# Side-chain replacements at an antibody interface with M1-352

## Sequences and site

The target is M1-352 from Paenibacillus: MEITLKQVSREYTVYGGTIKDEKIYYSYMVRVEGGDVSQAVIMEMVNGLPLAVTEKTFKEIVSRIEQRIRQNESL

The starting design is an antibody Fv: VH: EVQLQQSGPELEKPGASVKISCKASGYTFTDYDMNWVKQSNGKSLEWIGNINPETGGTSYNQKFKGRATLTVDKSSSTAYMQLKSLTSEDSAVYYCARGIRKTTALGYWGQGTTLTVSS VL: DIQMTQSPASLSASVGETVTITCRASKNIYPFLAWYQQKQGKSPQLLVYNAALLAEGVPSRFSGSGSGTQFSLKINSLQPEDFGSYYCQHTFDKPYTFGGGTKLEIK

The site spans a hydrophobic strand surface (Val14, Met29, Val41, Met43), a charged patch (Arg10, Arg31, Glu33), a strand segment from Val37 to Ala40, and a helix face (Glu55, Phe58, Lys59, Val62). Binder residues are marked heavy or light, and unmarked residues belong to the target. Numbering is sequential along each chain.

All structures and outcomes are predictions from a modelled interface, not measurements. Each trial modifies, and is compared with, the working design, meaning the best one so far.

## CDR-H3 and the light-chain loops

Trial 1 combines heavy Lys102Pro with light Thr91Ala, Phe92Tyr and Asp93Thr. Heavy Lys102 hydrogen-bonds to the backbone at Val37 and Ala40, while the light residues contact Tyr12, Val14, Arg31 and Gln39. What follows for predicted binding is impairment. No reliable pose emerges, but proline lacks both lysine's amine and a backbone NH, so lost hydrogen bonding may contribute.

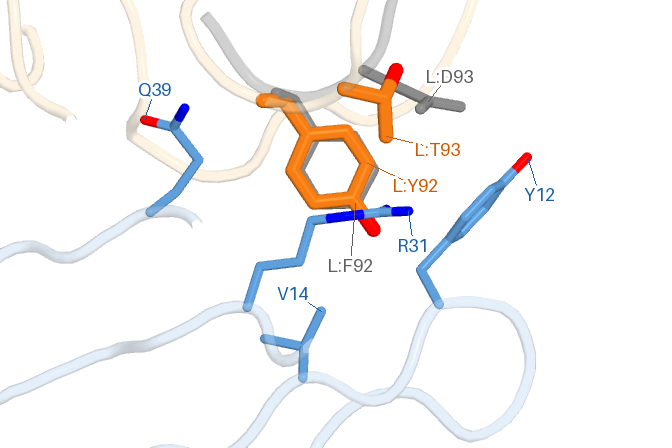
Light Phe92Tyr and Asp93Thr, with old side chains in gray, new ones in orange, and target Tyr12, Val14, Arg31 and Gln39 in blue. Only one of the repeated predictions is pictured each time, with dashes for its possible hydrogen bonds; the description keeps to bonds found in a majority of the models.

Trial 2 combines heavy Ile100Ser and Arg101Tyr with light Asp93Glu and Lys94Arg. Heavy Arg101 contacts Val53, Glu55 and Phe58, light Asp93 pairs with Arg31, and the other two have no stable partner. The computed outcome is positive for binding, and this becomes the working design. Heavy Tyr101 lies against Phe58, Lys59 and Val62, light Glu93 keeps the Arg31 salt bridge, and light Arg94 forms one with Glu33. Heavy Ser100 remains unengaged. Helix packing and the added charge pair plausibly help, although neither is isolated here.

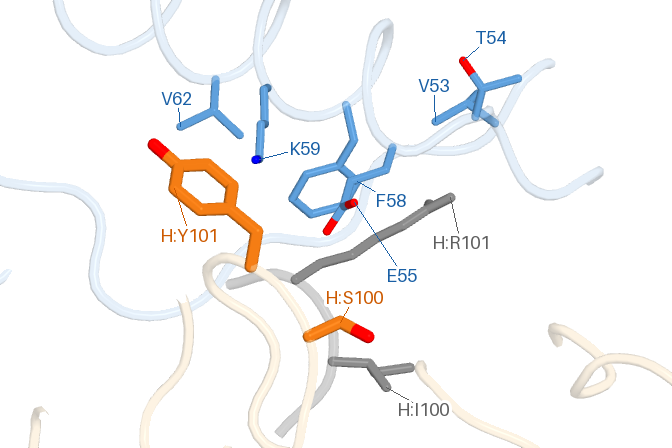
Heavy Arg101Tyr and Ile100Ser with target Glu55, Phe58, Lys59 and Val62.

Trial 3 makes heavy Tyr32Phe and light Tyr30Gly, Asn50Gln and Phe92Leu. Heavy Tyr32 hydrogen-bonds to Glu55, light Asn50 touches Val41, and the light-chain rings cover Tyr12, Val14, Met29 and Arg31. This sequence is predicted to bind far more loosely. Its placement is uncertain, but removing a hydroxyl and two rings probably costs both polar contact and packing.

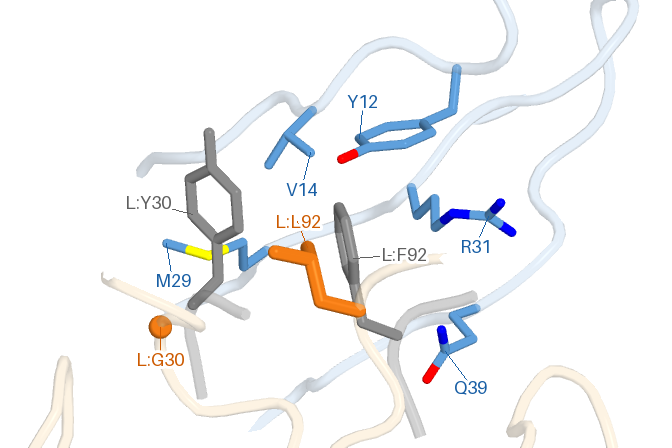
Light Phe92Leu and Tyr30Gly with target Tyr12, Val14, Met29 and Arg31.

Trial 4 pairs heavy Tyr101Glu with light Tyr30Arg, replacing rings that rest on the helix and on Val14 and Met29, respectively. In the model, the variant binds more loosely. Heavy Glu101 touches Glu55 and Lys59 but leaves Phe58 and Val62. Light Arg30 keeps Met29 and trades Val14 for a hydrogen bond to the Val8 backbone. Charged side chains seem to cover these hydrophobic spots less well.

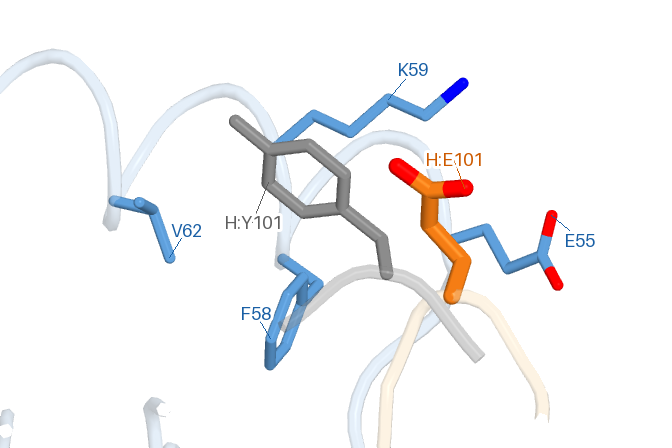
Heavy Tyr101Glu with target Glu55, Phe58, Lys59 and Val62.

## Along the target strands

Trial 5 makes light Tyr30Ile alone, removing the ring over Val14 and Met29. The replacement seems to hurt predicted binding. Isoleucine reaches only Met29, and neighbouring light Phe32 loses its own contact there. A salt bridge gained between light Lys27 and Glu11 does not compensate. The position apparently needs tyrosine's reach or flat shape, beyond simple hydrophobicity.

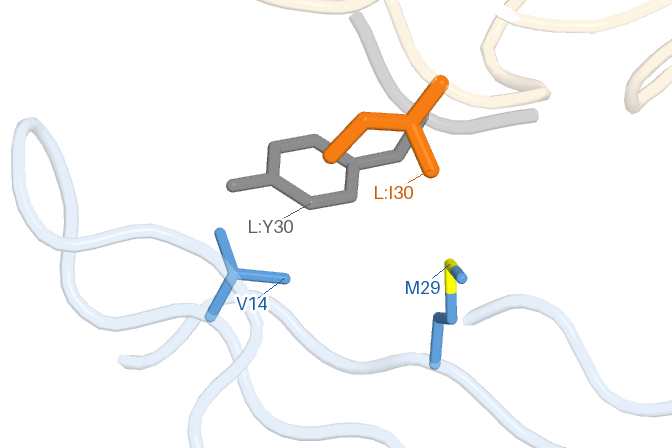
Light Tyr30Ile with target Val14 and Met29.

Trial 6 changes the binder by light Arg94His, at the residue paired with Glu33. The predicted result is impaired binding. Histidine holds no lasting contact, although light Tyr30 now reaches Val8 and light Glu93 reaches Tyr12. Being shorter and mostly neutral, histidine is probably unable to sustain the salt bridge.

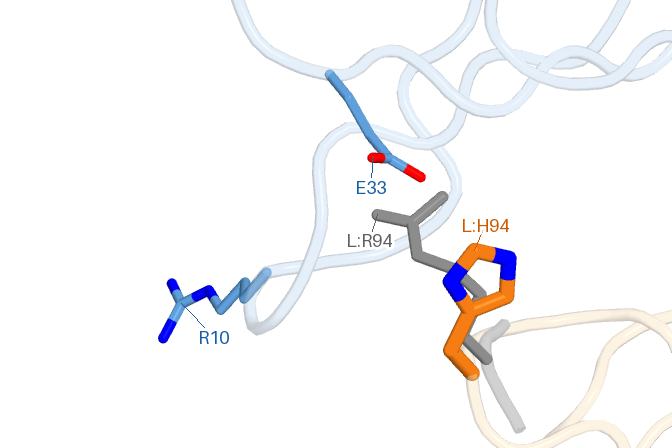
Light Arg94His with target Arg10 and Glu33.

Trial 7 makes heavy Thr104Ser, where threonine hydrogen-bonds to Gln39 through both backbone and side chain. The computed outcome is essentially flat, and the working design keeps threonine. Serine preserves those bonds, suggesting that the hydroxyl is sufficient here and the methyl group adds little.

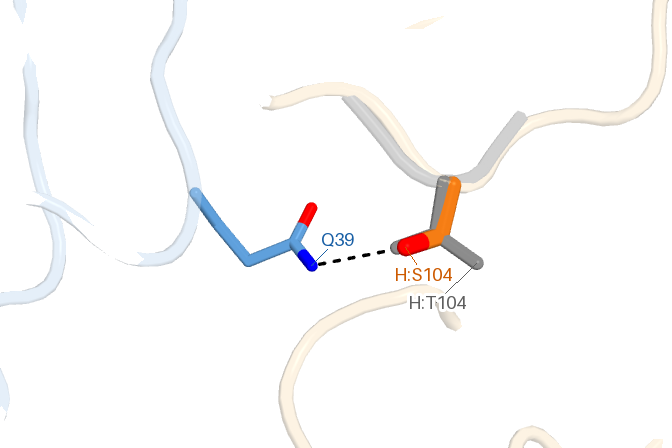
Heavy Thr104Ser with target Gln39.

Trial 8 combines light Pro31Leu and Tyr49Trp. The proline touches Met29, while the tyrosine, a framework residue, only grazes Ala52. This sequence is predicted to bind more tightly, and both replacements are carried forward. Light Leu31 spans Met29 and Val41, and light Trp49 reaches Phe58. Broader hydrophobic coverage is the likely reason, though the two contributions cannot be separated.

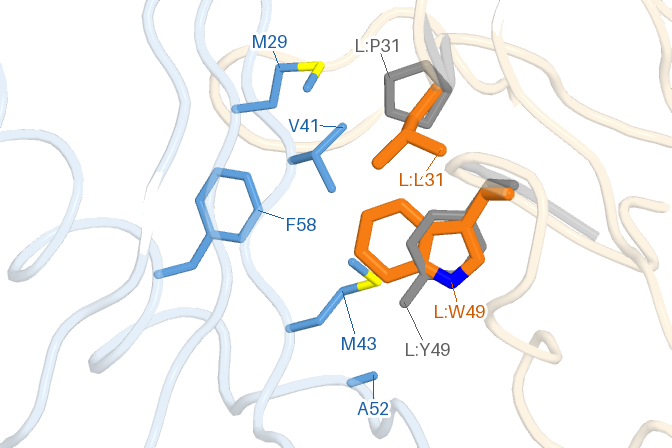
Light Pro31Leu and Tyr49Trp with target Met29, Val41, Ala52 and Phe58.

## The helix face and the charged patch

Trial 9 combines heavy Tyr101Glu and Thr104Asn with light Leu53Tyr and Arg94Asn. In that order, the old residues engage the helix, Gln39, a patch formed by Met43 and Pro50 to Ala52, and Glu33. The modelled variant binds far more loosely. Heavy Glu101 retains only Phe58, heavy Asn104 switches to the Ala40 backbone, light Tyr53 loses Pro50, and light Asn94 has no stable partner. Heavy Tyr32 and Lys102 also lose their hydrogen bonds to Glu55 and Val37, so the damage may be spread widely.

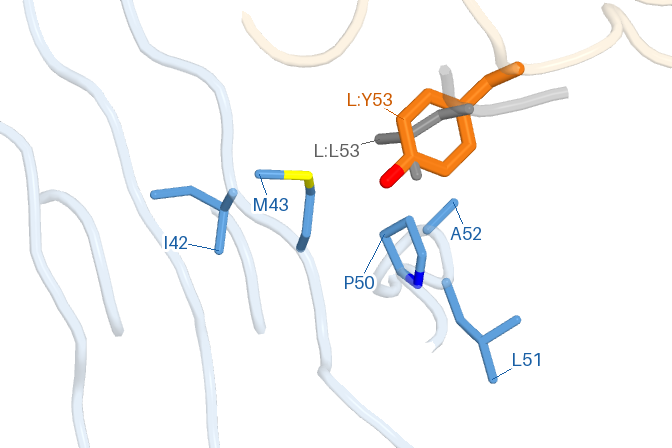
Light Leu53Tyr with target Met43, Pro50, Leu51 and Ala52.

Trial 10 makes light Glu93Asp and Arg94Lys, restoring the starting residues at the positions paired with Arg31 and Glu33. The change seems to do little to predicted binding and is not kept. Light Asp93 bridges to both Arg10 and Arg31, while light Lys94 lets go of Glu33. A gain at one position may cancel a loss at the other.

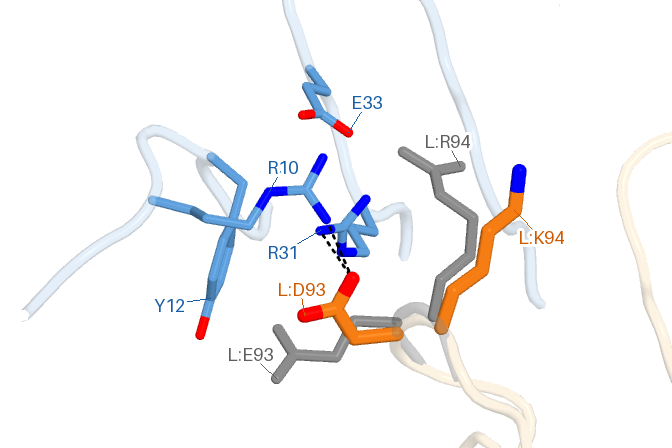
Light Glu93Asp and Arg94Lys with target Arg10, Tyr12, Arg31 and Glu33.

Trial 11 introduces heavy Tyr101Ser and light Tyr30Glu, Phe32Ala and Asn50Asp. Heavy Tyr101 covers the helix, light Phe32 sits on Met29, Val30 and Gln39 to Val41, and the others touch Val14, Met29 and Val41. What follows is a large predicted impairment. The model gives no dependable pose, but stripping three rings and placing acids beside hydrophobic surface probably both count against it.

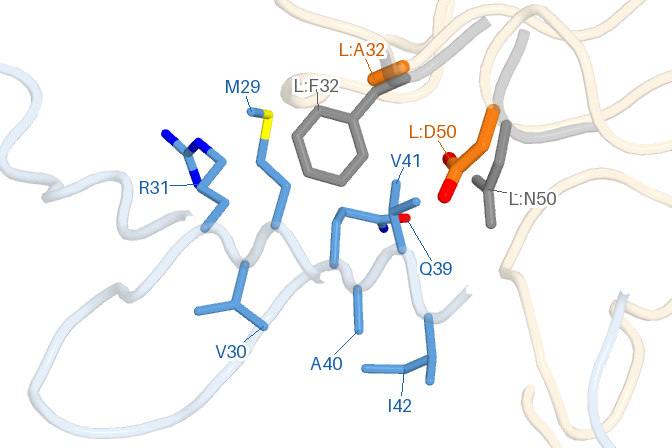
Light Phe32Ala and Asn50Asp, laid onto the earlier design's pose, with target Met29, Val30, Gln39, Ala40 and Val41.

Trial 12 makes light Glu93Asp alone, shortening the acid paired with Arg31. The computed outcome is positive, and this becomes the working design. Aspartate bridges to both Arg10 and Arg31 despite lying near the like-charged Glu33. Light Arg94 now rests against Arg10, while light Trp49 loses Phe58. The shorter acid appears to fit the two target arginines better. This variant differs from that of trial 10 only at light position 94, which supports arginine over lysine there.

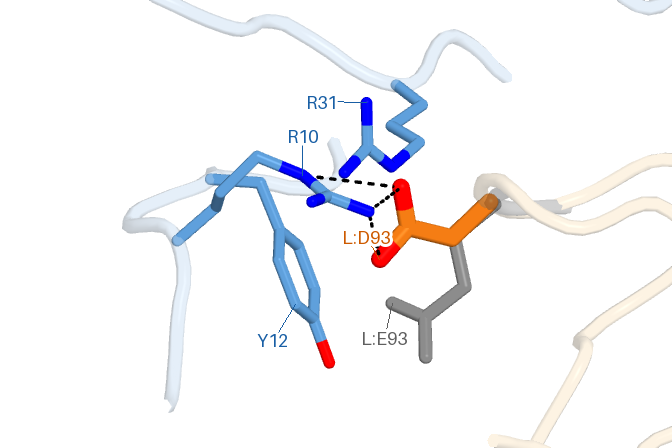
Light Glu93Asp with target Arg10, Tyr12 and Arg31.

## Around Gln39 and the neighbouring hydrophobic surface

Trial 13 pairs heavy Thr104Leu with light Leu53Ile. The threonine hydrogen-bonds to Gln39, and the leucine covers Met43 and Pro50 to Ala52. This sequence is predicted to bind far more loosely. Heavy Leu104 merely rests against Gln39, light Ile53 keeps only Met43, and light Asp93 loses Arg10. The backbones of light Thr91 and Phe92 pick up Gln39 without making up the difference. The missing hydroxyl and isoleucine's different branching are both plausible causes.

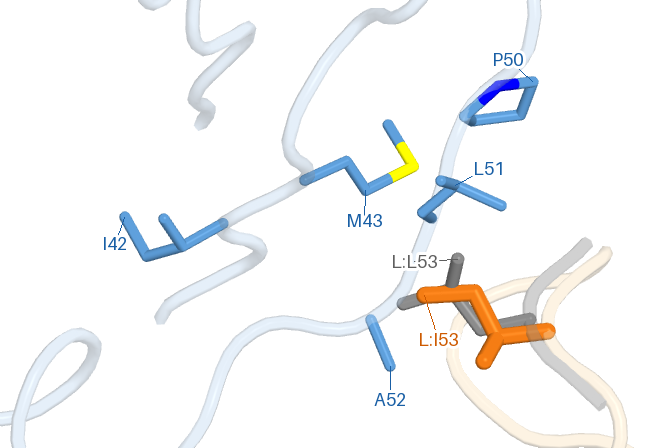
Light Leu53Ile with target Met43, Pro50, Leu51 and Ala52.

Trial 14 makes heavy Lys102Leu. The lysine side chain lies along Val37 and hydrogen-bonds to its backbone, while the main chain bonds to Ala40. In the model, the variant binds much more loosely. Leucine keeps the Ala40 bond and touches more of the target, including Ser38, Phe58 and Val62, but its side chain cannot donate a hydrogen bond. Heavy Thr104 also loses its backbone bond to Gln39. The amine probably anchors the loop in a way that extra packing cannot replace.

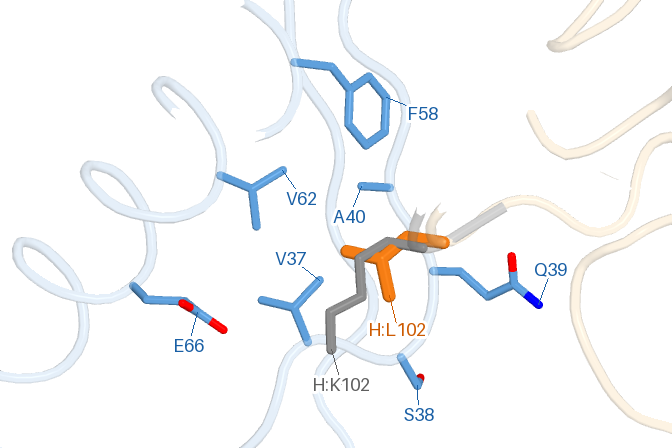
Heavy Lys102Leu with target Val37, Ser38, Ala40, Phe58 and Val62.

Trial 15 combines heavy Tyr101Phe and Thr104Ser with light Leu31Gln and Asp93Glu. The heavy residues contact the helix and Gln39, light Leu31 covers Met29 and Val41, and light Asp93 pairs with Arg10 and Arg31. The set seems to hurt predicted binding greatly. Heavy Phe101 keeps the helix contacts, but heavy Ser104 lacks the backbone bond to Gln39, light Gln31 leaves Met29, and light Glu93 and Arg94 both lose Arg10. Trial 12 implicates the longer acid, and a polar residue at light position 31 may add to the cost.

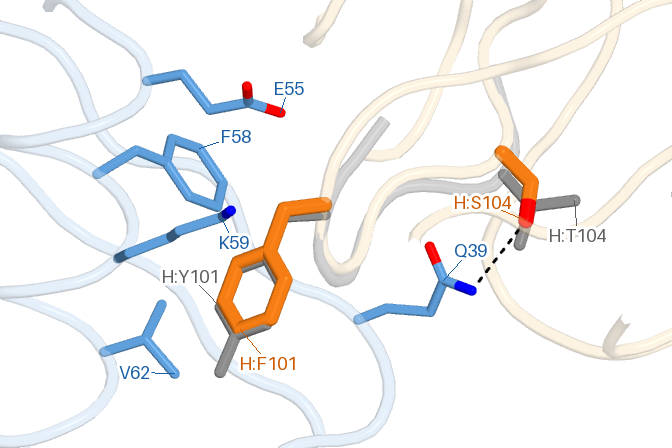
Heavy Tyr101Phe and Thr104Ser with target Gln39, Phe58, Lys59 and Val62.

Trial 16 makes light Leu31Phe, Asn50Asp, Leu53Glu and Phe92Ser. The first three positions cover the surface around Met29, Val41 and Met43, and light Phe92 lies on Tyr12, Val14 and Arg31. The predicted consequence is severe impairment. Without a trustworthy pose, the new contacts are unknown. Acids facing nonpolar residues and the loss of the ring at light position 92 are reasonable suspects.

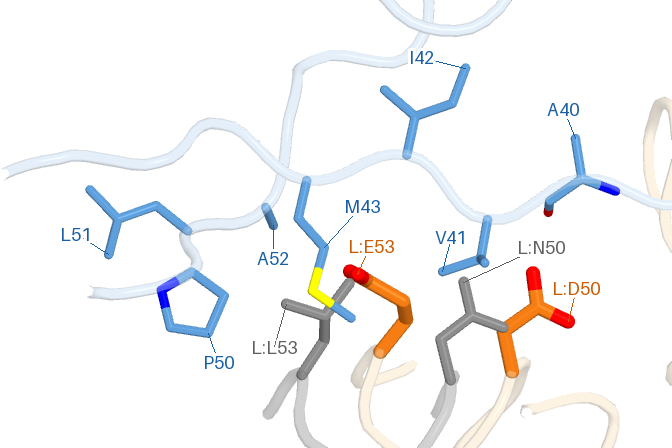
Light Leu53Glu and Asn50Asp with target Val41, Met43, Pro50, Leu51 and Ala52.

Trial 17 pairs heavy Tyr101Leu with light Tyr96Arg. The first tyrosine covers Phe58, Lys59 and Val62, and the second hydrogen-bonds to Gln39. The computed outcome is strongly negative for binding. Heavy Leu101 exchanges Val62 for Glu55, light Arg96 hardly reaches Gln39, and heavy Thr104 loses its backbone bond there. A weakened network around Gln39, altered helix packing, or both may be responsible.

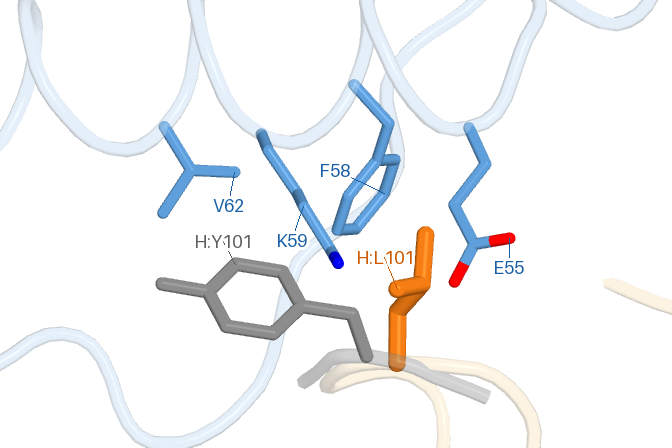
Heavy Tyr101Leu with target Glu55, Phe58, Lys59 and Val62.

## The whole interface

The best design overall comes from trial 12: VH: EVQLQQSGPELEKPGASVKISCKASGYTFTDYDMNWVKQSNGKSLEWIGNINPETGGTSYNQKFKGRATLTVDKSSSTAYMQLKSLTSEDSAVYYCARGSYKTTALGYWGQGTTLTVSS VL: DIQMTQSPASLSASVGETVTITCRASKNIYLFLAWYQQKQGKSPQLLVWNAALLAEGVPSRFSGSGSGTQFSLKINSLQPEDFGSYYCQHTFDRPYTFGGGTKLEIK

It carries heavy Ile100Ser and Arg101Tyr with light Pro31Leu, Tyr49Trp and Lys94Arg, while light position 93 has returned to aspartate. Its interface is modelled with confidence, and its predicted binding is far better than that of the starting design.

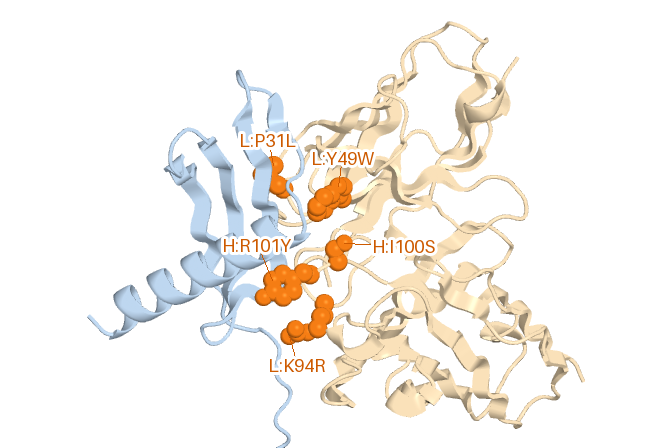
The final complex, with the target in pale blue, the binder in pale orange, and side chains that differ from the start as orange spheres.

On the target's hydrophobic surfaces, the predictions favor broad aromatic and aliphatic coverage: light Tyr30, Leu31, Phe32, Leu53 and Phe92 over the strands, and heavy Tyr101 on the helix. Only light Tyr30 is tested alone, so support for the others comes from combined replacements. Heavy Ser100 and light Trp49 are retained without evidence of individual benefit.

The favored polar contacts are specific. Heavy position 102 is best served by lysine, which reaches the Val37 backbone, and heavy position 104 by a small hydroxyl residue that joins light Tyr96 in holding Gln39. Heavy Tyr32 supplies a hydroxyl to Glu55. At the charged patch, the preferred pair is light Asp93 for Arg10 and Arg31, and light Arg94 for Glu33.

The predictions argue against shrinking the interface rings, placing charges over the hydrophobic patches, and trading anchoring hydrogen bonds for more nonpolar contact. Even a replacement that preserves charge can lower predicted binding, probably because side-chain length and shape decide which partners it reaches.